# Designing a minibinder for a TlpA family protein disulfide reductase

The target is a TlpA family protein disulfide reductase from Sphaerotilaceae.

Target sequence: MKRRQLLLGLPSGLAAALPAGAAPEDKLWASRFARPGGDELVMQELKGRWLFVNFWATWCAPCIRELPDLDAFARTNTQWTVLGLAIDGPTPVREFLAKRPVGFAIGLAGLSGSELARHLGNKTGALPFSVALNPQGRIVWRRLGVTHPADLEKLAELPQSKG

Starting binder sequence: SDEELDRAAELFLRMARREGYDVDAELFRRAFERMFRYNGYIEDLGEEELIRKLEEDKEYYYSFFMQYFLENYYERENQ

Folding the sequences together gives this model.
Amino acid sequence: MKRRQLLLGLPSGLAAALPAGAAPEDKLWASRFARPGGDELVMQELKGRWLFVNFWATWCAPCIRELPDLDAFARTNTQWTVLGLAIDGPTPVREFLAKRPVGFAIGLAGLSGSELARHLGNKTGALPFSVALNPQGRIVWRRLGVTHPADLEKLAELPQSKG
Amino acid sequence: SDEELDRAAELFLRMARREGYDVDAELFRRAFERMFRYNGYIEDLGEEELIRKLEEDKEYYYSFFMQYFLENYYERENQ
């Protein structure tokens, strides 16, 4: 009988011994946010779906200008969940939404949301910033700056082409 | 404290001037106060944690603040 030599105890190019080797998405999935209505949004519960996350603030004019496009995307692409994470205080966000409601979920991320966005690839802190994630919870698309209708059209195709 | 927030505002003002922005100091300080107190970041974090973030990660939060300042104060001043 031939003895197989097992590679014991050493990760072969694996970062298994490095907690920081976790994918950047893991911090997103571990997060929880208050909703404007007071209930809690648990990110882990959104895993398993196509997810579009938009980081925004009420003082950010380009963020505000793109909200209708995101709203239309959410309405017409039901395989996608759209989530706006407000890097803003709770009071300004509640006041804004009372006047300009959106049809997609909003989480109150506060200033700590800027650190989450940085972790996901936003090196400057600039808004808007968006990431799209597949049902396996991996980022498949990022945008620093405005998400244009053409971008959303391409994202809409991903669930159809990936099966 | 207010004194610590004022120090953070002065730091950001010096950074803006090093980047070549010619900005009125009182306008800049007013924008800083509006962002971090009136836009509710203190409500979210509390004052001590906010100050700690602004001081310990100053270049990141300077960039974040400057978008706010340029979009809401600098453009309005120059229109």

Every structure and binding outcome here is computed, and none is measured.

## 1. N72→V

Does N72→V loosen the binder's predicted hold on the target? Yes, sharply, so the starting design remains the reference.

In helix 5, the binder's N72 hydrogen-bonds to the backbone of the target's W59. Valine's side chain cannot do this, and its branching suits helices poorly. The candidate cannot be placed reliably on the target, so the cause is uncertain.

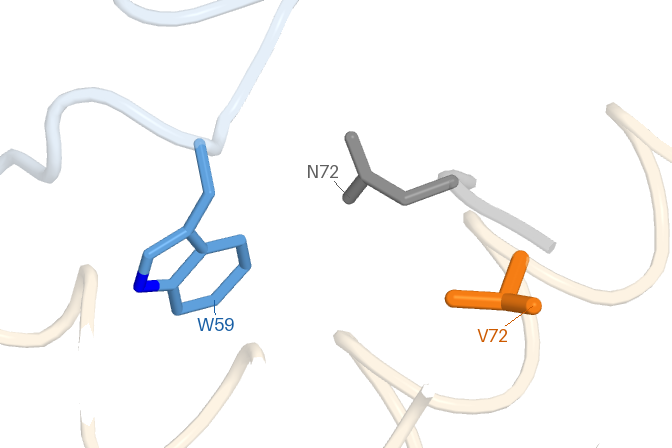
N72→V beside the target's W59, with the candidate overlaid on the reference pose (old side chain gray, new orange, target blue). Here and below, any dashes link polar atoms that lie close in one sampled model; a bond that most other predictions lack is treated as absent in the text.

## 2. L27→N

Would L27→N be expected to raise or lower binding? Raise it, most likely, and this candidate becomes the reference.

Neither residue at this helix 2 position touches the target consistently. Elsewhere, the binder's N39 and Y61 gain packing against the target's W59 and E115, respectively, while other contacts disappear, including the binder's N72 hydrogen bond. Any benefit seems indirect, and the contacts do not explain it.

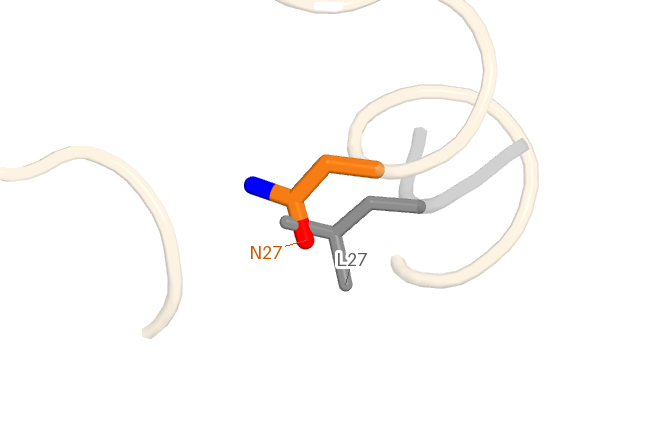
L27→N, with no target residue near enough to draw.

## 3. D44→E and K53→L

Is a candidate with D44→E and K53→L expected to keep, gain or lose binding? It is likely to gain, and both substitutions enter the reference.

In helix 3, the binder's D44 hydrogen-bonds to the target's L111 backbone. The longer E44 keeps that bond, adds bonds to the backbone and side chain of the target's S112, and rests against G110 and L111. In helix 4, the binder's K53 gives up a salt bridge with the target's E115, which leucine only grazes. Glutamate's reach may help, but neither substitution can be credited alone.

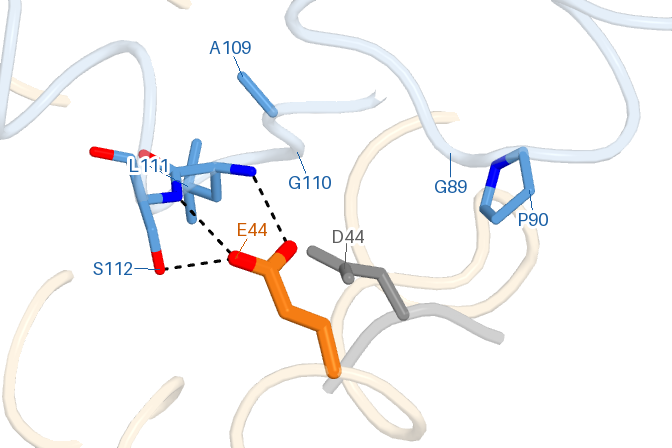
D44→E near the target's G110, L111 and S112.

## 4. Y68→F

Would the Y68→F candidate be predicted to bind less well than the reference? Yes, less well, so tyrosine stays.

Both rings lie against the target's W59 from helix 5 of the binder. Phenylalanine lacks only the hydroxyl, which has no evident partner on the target, so the contacts leave this loss unexplained.

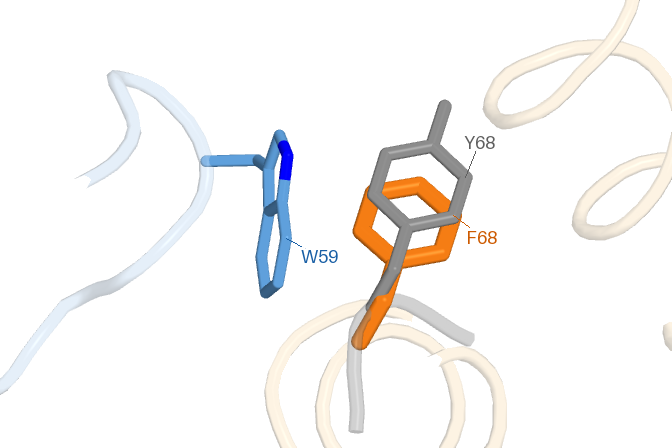
Y68→F beside the target's W59.

## 5. L50→F

Does L50→F damage predicted binding? It does, severely, and leucine is kept.

In helix 4, the binder's L50 just brushes the target's L111, whereas phenylalanine presses against it. Meanwhile, the binder's E44 loses both hydrogen bonds to the target's S112. The larger ring may crowd this region, gaining nonpolar contact at the expense of well-placed polar bonds.

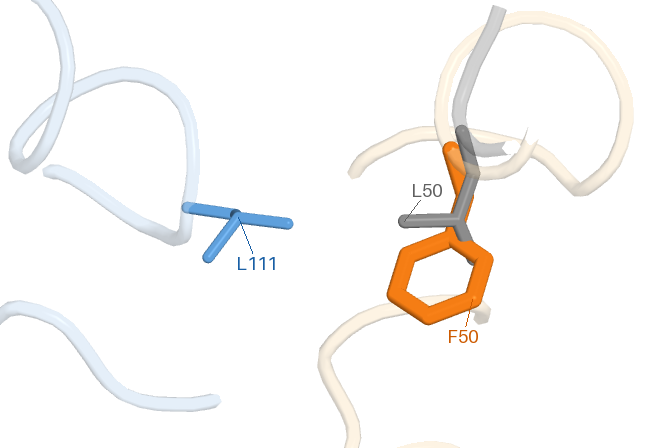
L50→F beside the target's L111.

## 6. Y41→K

Does Y41→K reduce the modelled hold on the target? Yes, greatly, and the reference stands.

From helix 3, the binder's Y41 covers the target's I87, D88, G110 and L111 and hydrogen-bonds to the I87 backbone. Lysine retains only the L111 contact and adds a bond to the target's S112. The binder's N39 and E44 also lose backbone bonds to the target's G89 and L111, respectively. A flexible, charged chain probably fills this space less well than a flat ring.

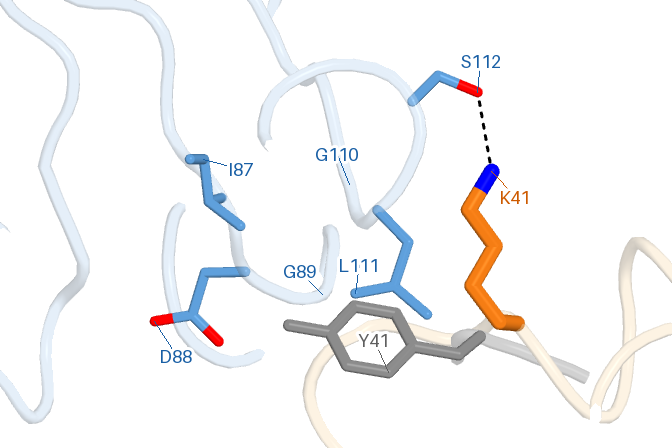
Y41→K among the target's I87, D88, G110, L111 and S112.

## 7. Y41→F

Relative to the reference, should Y41→F raise or lower predicted binding? Raise it, most likely, and F41 is carried forward.

Phenylalanine gives up both the hydrogen bond and the packing with the target's I87 but still lies against D88, G110 and L111. The binder's N39 gains a hydrogen bond to the target's D88, and the binder's Y61 packs against E115 on the target. The ring appears to be what matters, and removing the hydroxyl may let its neighbors settle better.

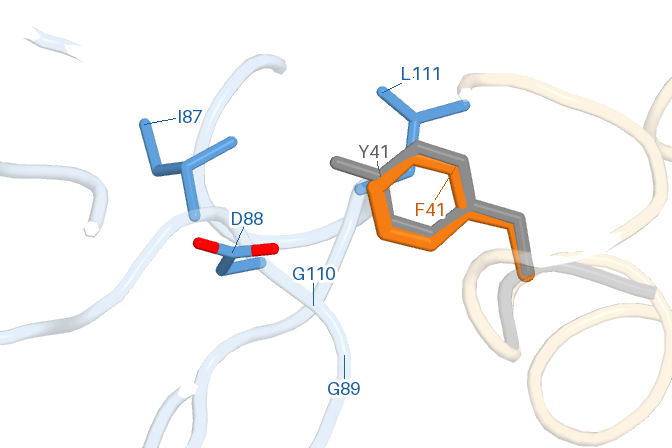
Y41→F among the target's I87, D88, G110 and L111.

## 8. Y60→R

Is the Y60→R candidate expected to keep, gain or lose binding? It is likely to lose a great deal, so Y60 remains.

In helix 5, the binder's Y60 hydrogen-bonds to the backbone and side chain of the target's S114, and nestles against R118 and the K123–G125 loop segment. Arginine would replace that ring with a positive charge near the target's own R118 and K123. Repulsion is plausible, though no dependable pose emerges to support it.

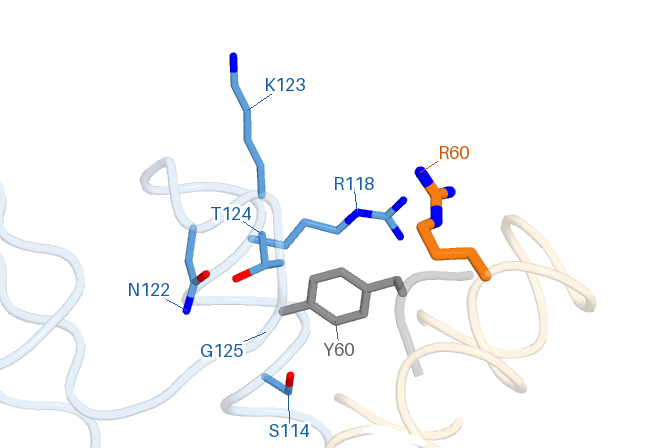
Y60→R near the target's S114, R118 and K123–G125, with the candidate overlaid on the reference pose.

## 9. M35→V and N72→L

Would a candidate with M35→V and N72→L be expected to bind less well? Yes, far less well, and neither substitution is kept.

In the reference, the binder's M35 in helix 2 leans on the target's W59, while the binder's N72 again bonds to the W59 backbone. Valine has less reach than methionine, and leucine's side chain cannot hydrogen-bond. The candidate's placement is uncertain and the two effects cannot be separated, although the result echoes N72→V.

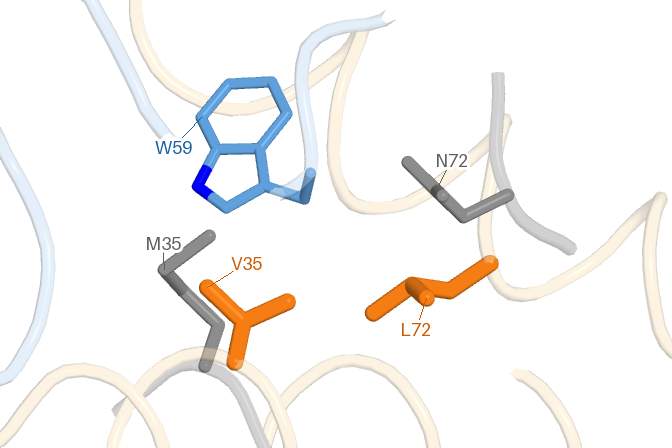
M35→V and N72→L around the target's W59, with the candidate overlaid on the reference pose.

## 10. Y38→H

Does Y38→H harm predicted binding? It doesn't; binding is about the same, and the reference keeps tyrosine.

This binder loop position makes no lasting contact with the target as either residue, which probably explains why it tolerates a smaller, more polar ring.

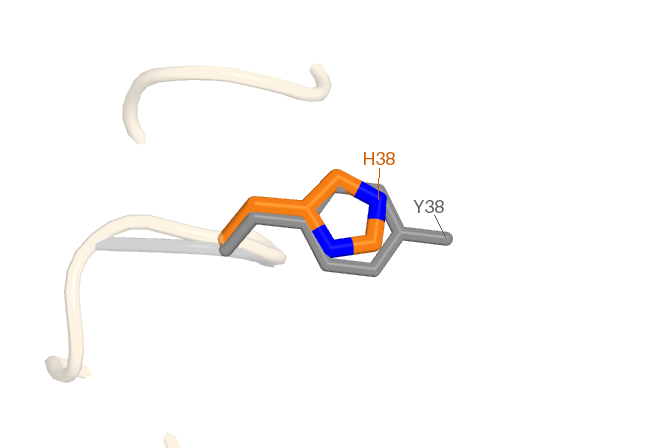
Y38→H, with no target residue close enough to show.

## 11. F64→R

Does F64→R weaken the computed hold on the target? Yes, by a wide margin, so F64 stays.

From helix 5, the binder's F64 sits among the target's W59, I87, L111 and G125, a largely nonpolar patch. Arginine hydrogen-bonds to the target's I87 backbone and S114, but of the original packing keeps only I87. The binder's Y60 also loses its bond to the target's S114 side chain. New polar bonds apparently cannot replace the ring's hydrophobic contact.

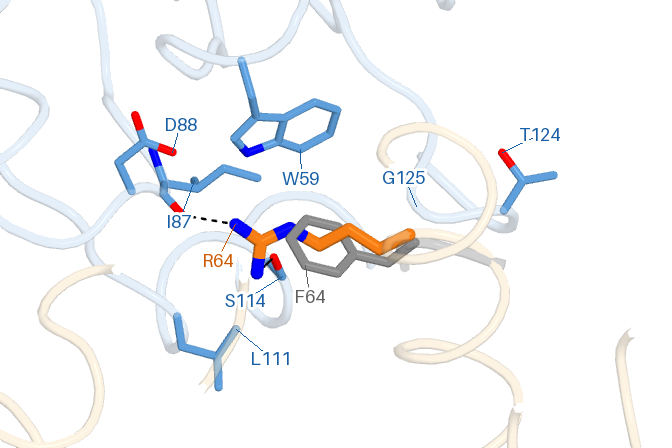
F64→R among the target's W59, I87, L111, S114 and G125.

## 12. N39→R and E44→K

Would N39→R with E44→K be expected to raise or lower binding? Lower it steeply, most likely, and both are set aside.

At binder loop position 39, arginine keeps the backbone bond to the target's G89, turns the D88 hydrogen bond into a salt bridge, and bonds to T58. At position 44, lysine exchanges glutamate's contacts with the target's G110, L111 and S112 for a bond to the L108 backbone. That loss may outweigh the salt bridge, but the pair does not show which substitution is responsible.

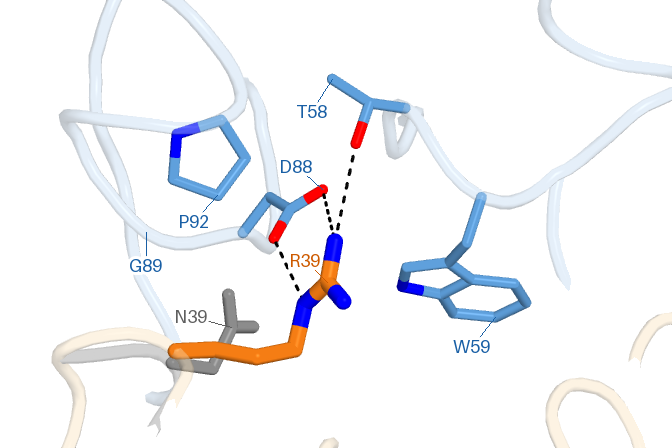
N39→R near the target's T58, D88 and G89.

## 13. E44→H

Is the E44→H candidate expected to keep, gain or lose binding? It is likely to lose heavily, so glutamate is retained.

Histidine only skims the target's P90 and L108–G110, and the bonds to L111 and S112 vanish. Those target residues begin a helix, where exposed backbone NH groups typically welcome a carboxylate. This would account for both acidic residues bonding there while lysine and histidine do not.

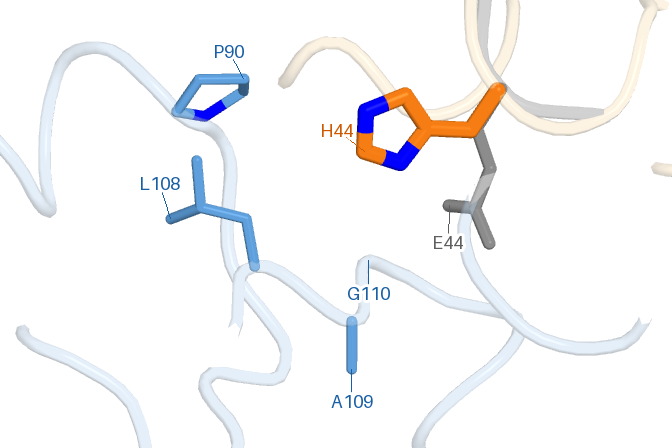
E44→H near the target's P90 and L108–G110, with the reference binder overlaid on the new pose.

## 14. F41→E

Would the F41→E candidate be predicted to bind less well than the reference? Yes, much less well, and F41 remains.

Glutamate still touches the target's G110 and L111 but leaves D88, whose negative charge may repel it. As with lysine here, the binder's N39 and E44 lose their bonds to the target's G89 and L111 backbones. Since either charge disrupts the same bonds, an uncharged ring probably steadies this region.

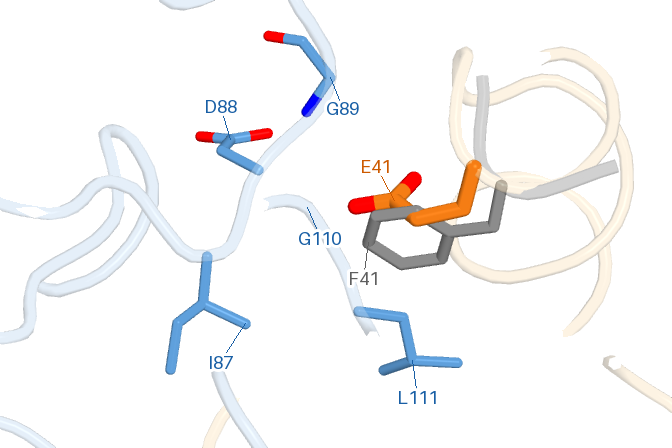
F41→E among the target's D88, G89, G110 and L111.

## 15. Y68→I

Does Y68→I damage modelled binding? It does, badly, and the reference is unchanged.

Isoleucine still touches the target's W59, but the binder's M35 no longer does, and the binder's N39 loses its bond to the target's D88. A new salt bridge between the binder's R52 and the target's E115 does not compensate. With phenylalanine costing less than isoleucine, ring shape seems to count, along with something the hydroxyl provides.

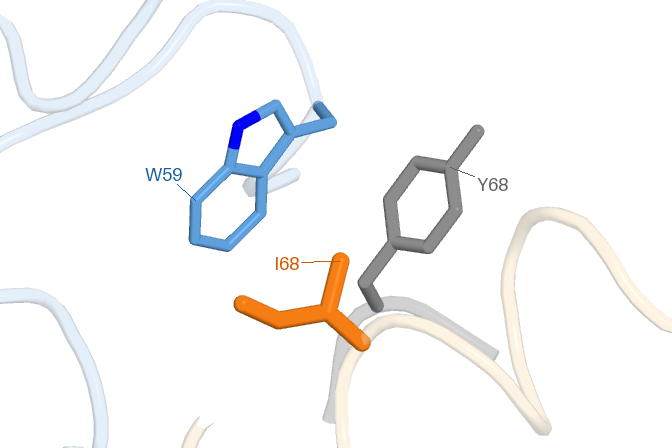
Y68→I beside the target's W59.

## 16. F64→N

Does F64→N reduce the predicted hold on the target? Yes, substantially, so phenylalanine is kept.

Asparagine touches the target's G125 and bonds to its backbone, but abandons W59, I87 and L111. The binder's M35 also parts from the target's W59. As with arginine, a polar side chain seems to leave this hydrophobic patch poorly covered.

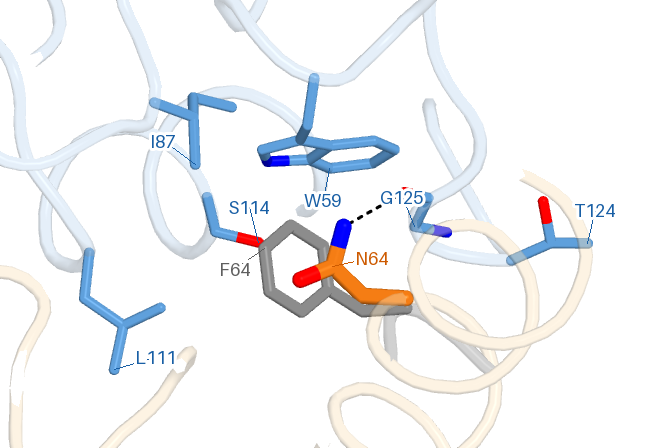
F64→N among the target's W59, I87, L111 and G125.

## What this target asks of a binder

The best design combines L27→N, Y41→F, D44→E and K53→L. It is predicted to bind far better than the starting design, with a confidently modelled interface.

Final binder sequence: SDEELDRAAELFLRMARREGYDVDAENFRRAFERMFRYNGFIEELGEEELIRLLEEDKEYYYSFFMQYFLENYYERENQ

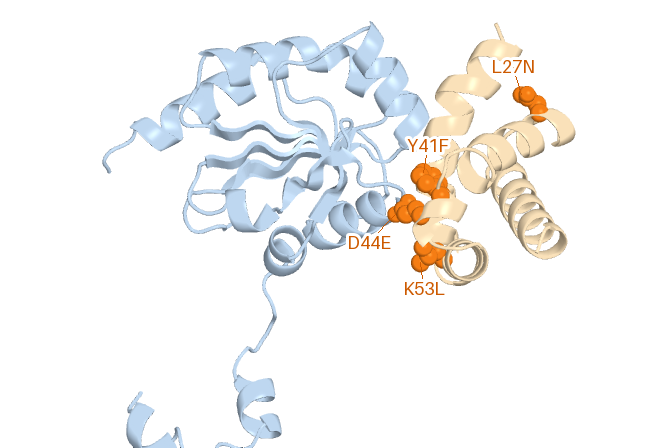
The final complex, with the target pale blue, the binder pale orange and side chains that differ from the start as orange spheres.

The predictions favor aromatic rings at four binder positions. F64 covers the target's W59, I87 and L111, and F41 lies against its D88, G110 and L111. Y60 meets the target's S114 and K123–G125 loop, and Y68 rests on its W59.

Around these rings, they favor well-placed polar groups: the binder's E44 at the target's L111 and S112, and the binder's N72 at the target's W59 backbone. The binder's M35 and N39 also contact the target, but are changed only in pairs, so their individual importance is unsettled.

The predictions argue against charge at binder positions 41, 60 and 64, asparagine at 64, histidine or probably lysine at 44, a bulky ring at 50, and nonpolar replacements at 68 and 72. Here, a new hydrogen bond or salt bridge seldom appears to make up for lost ring packing.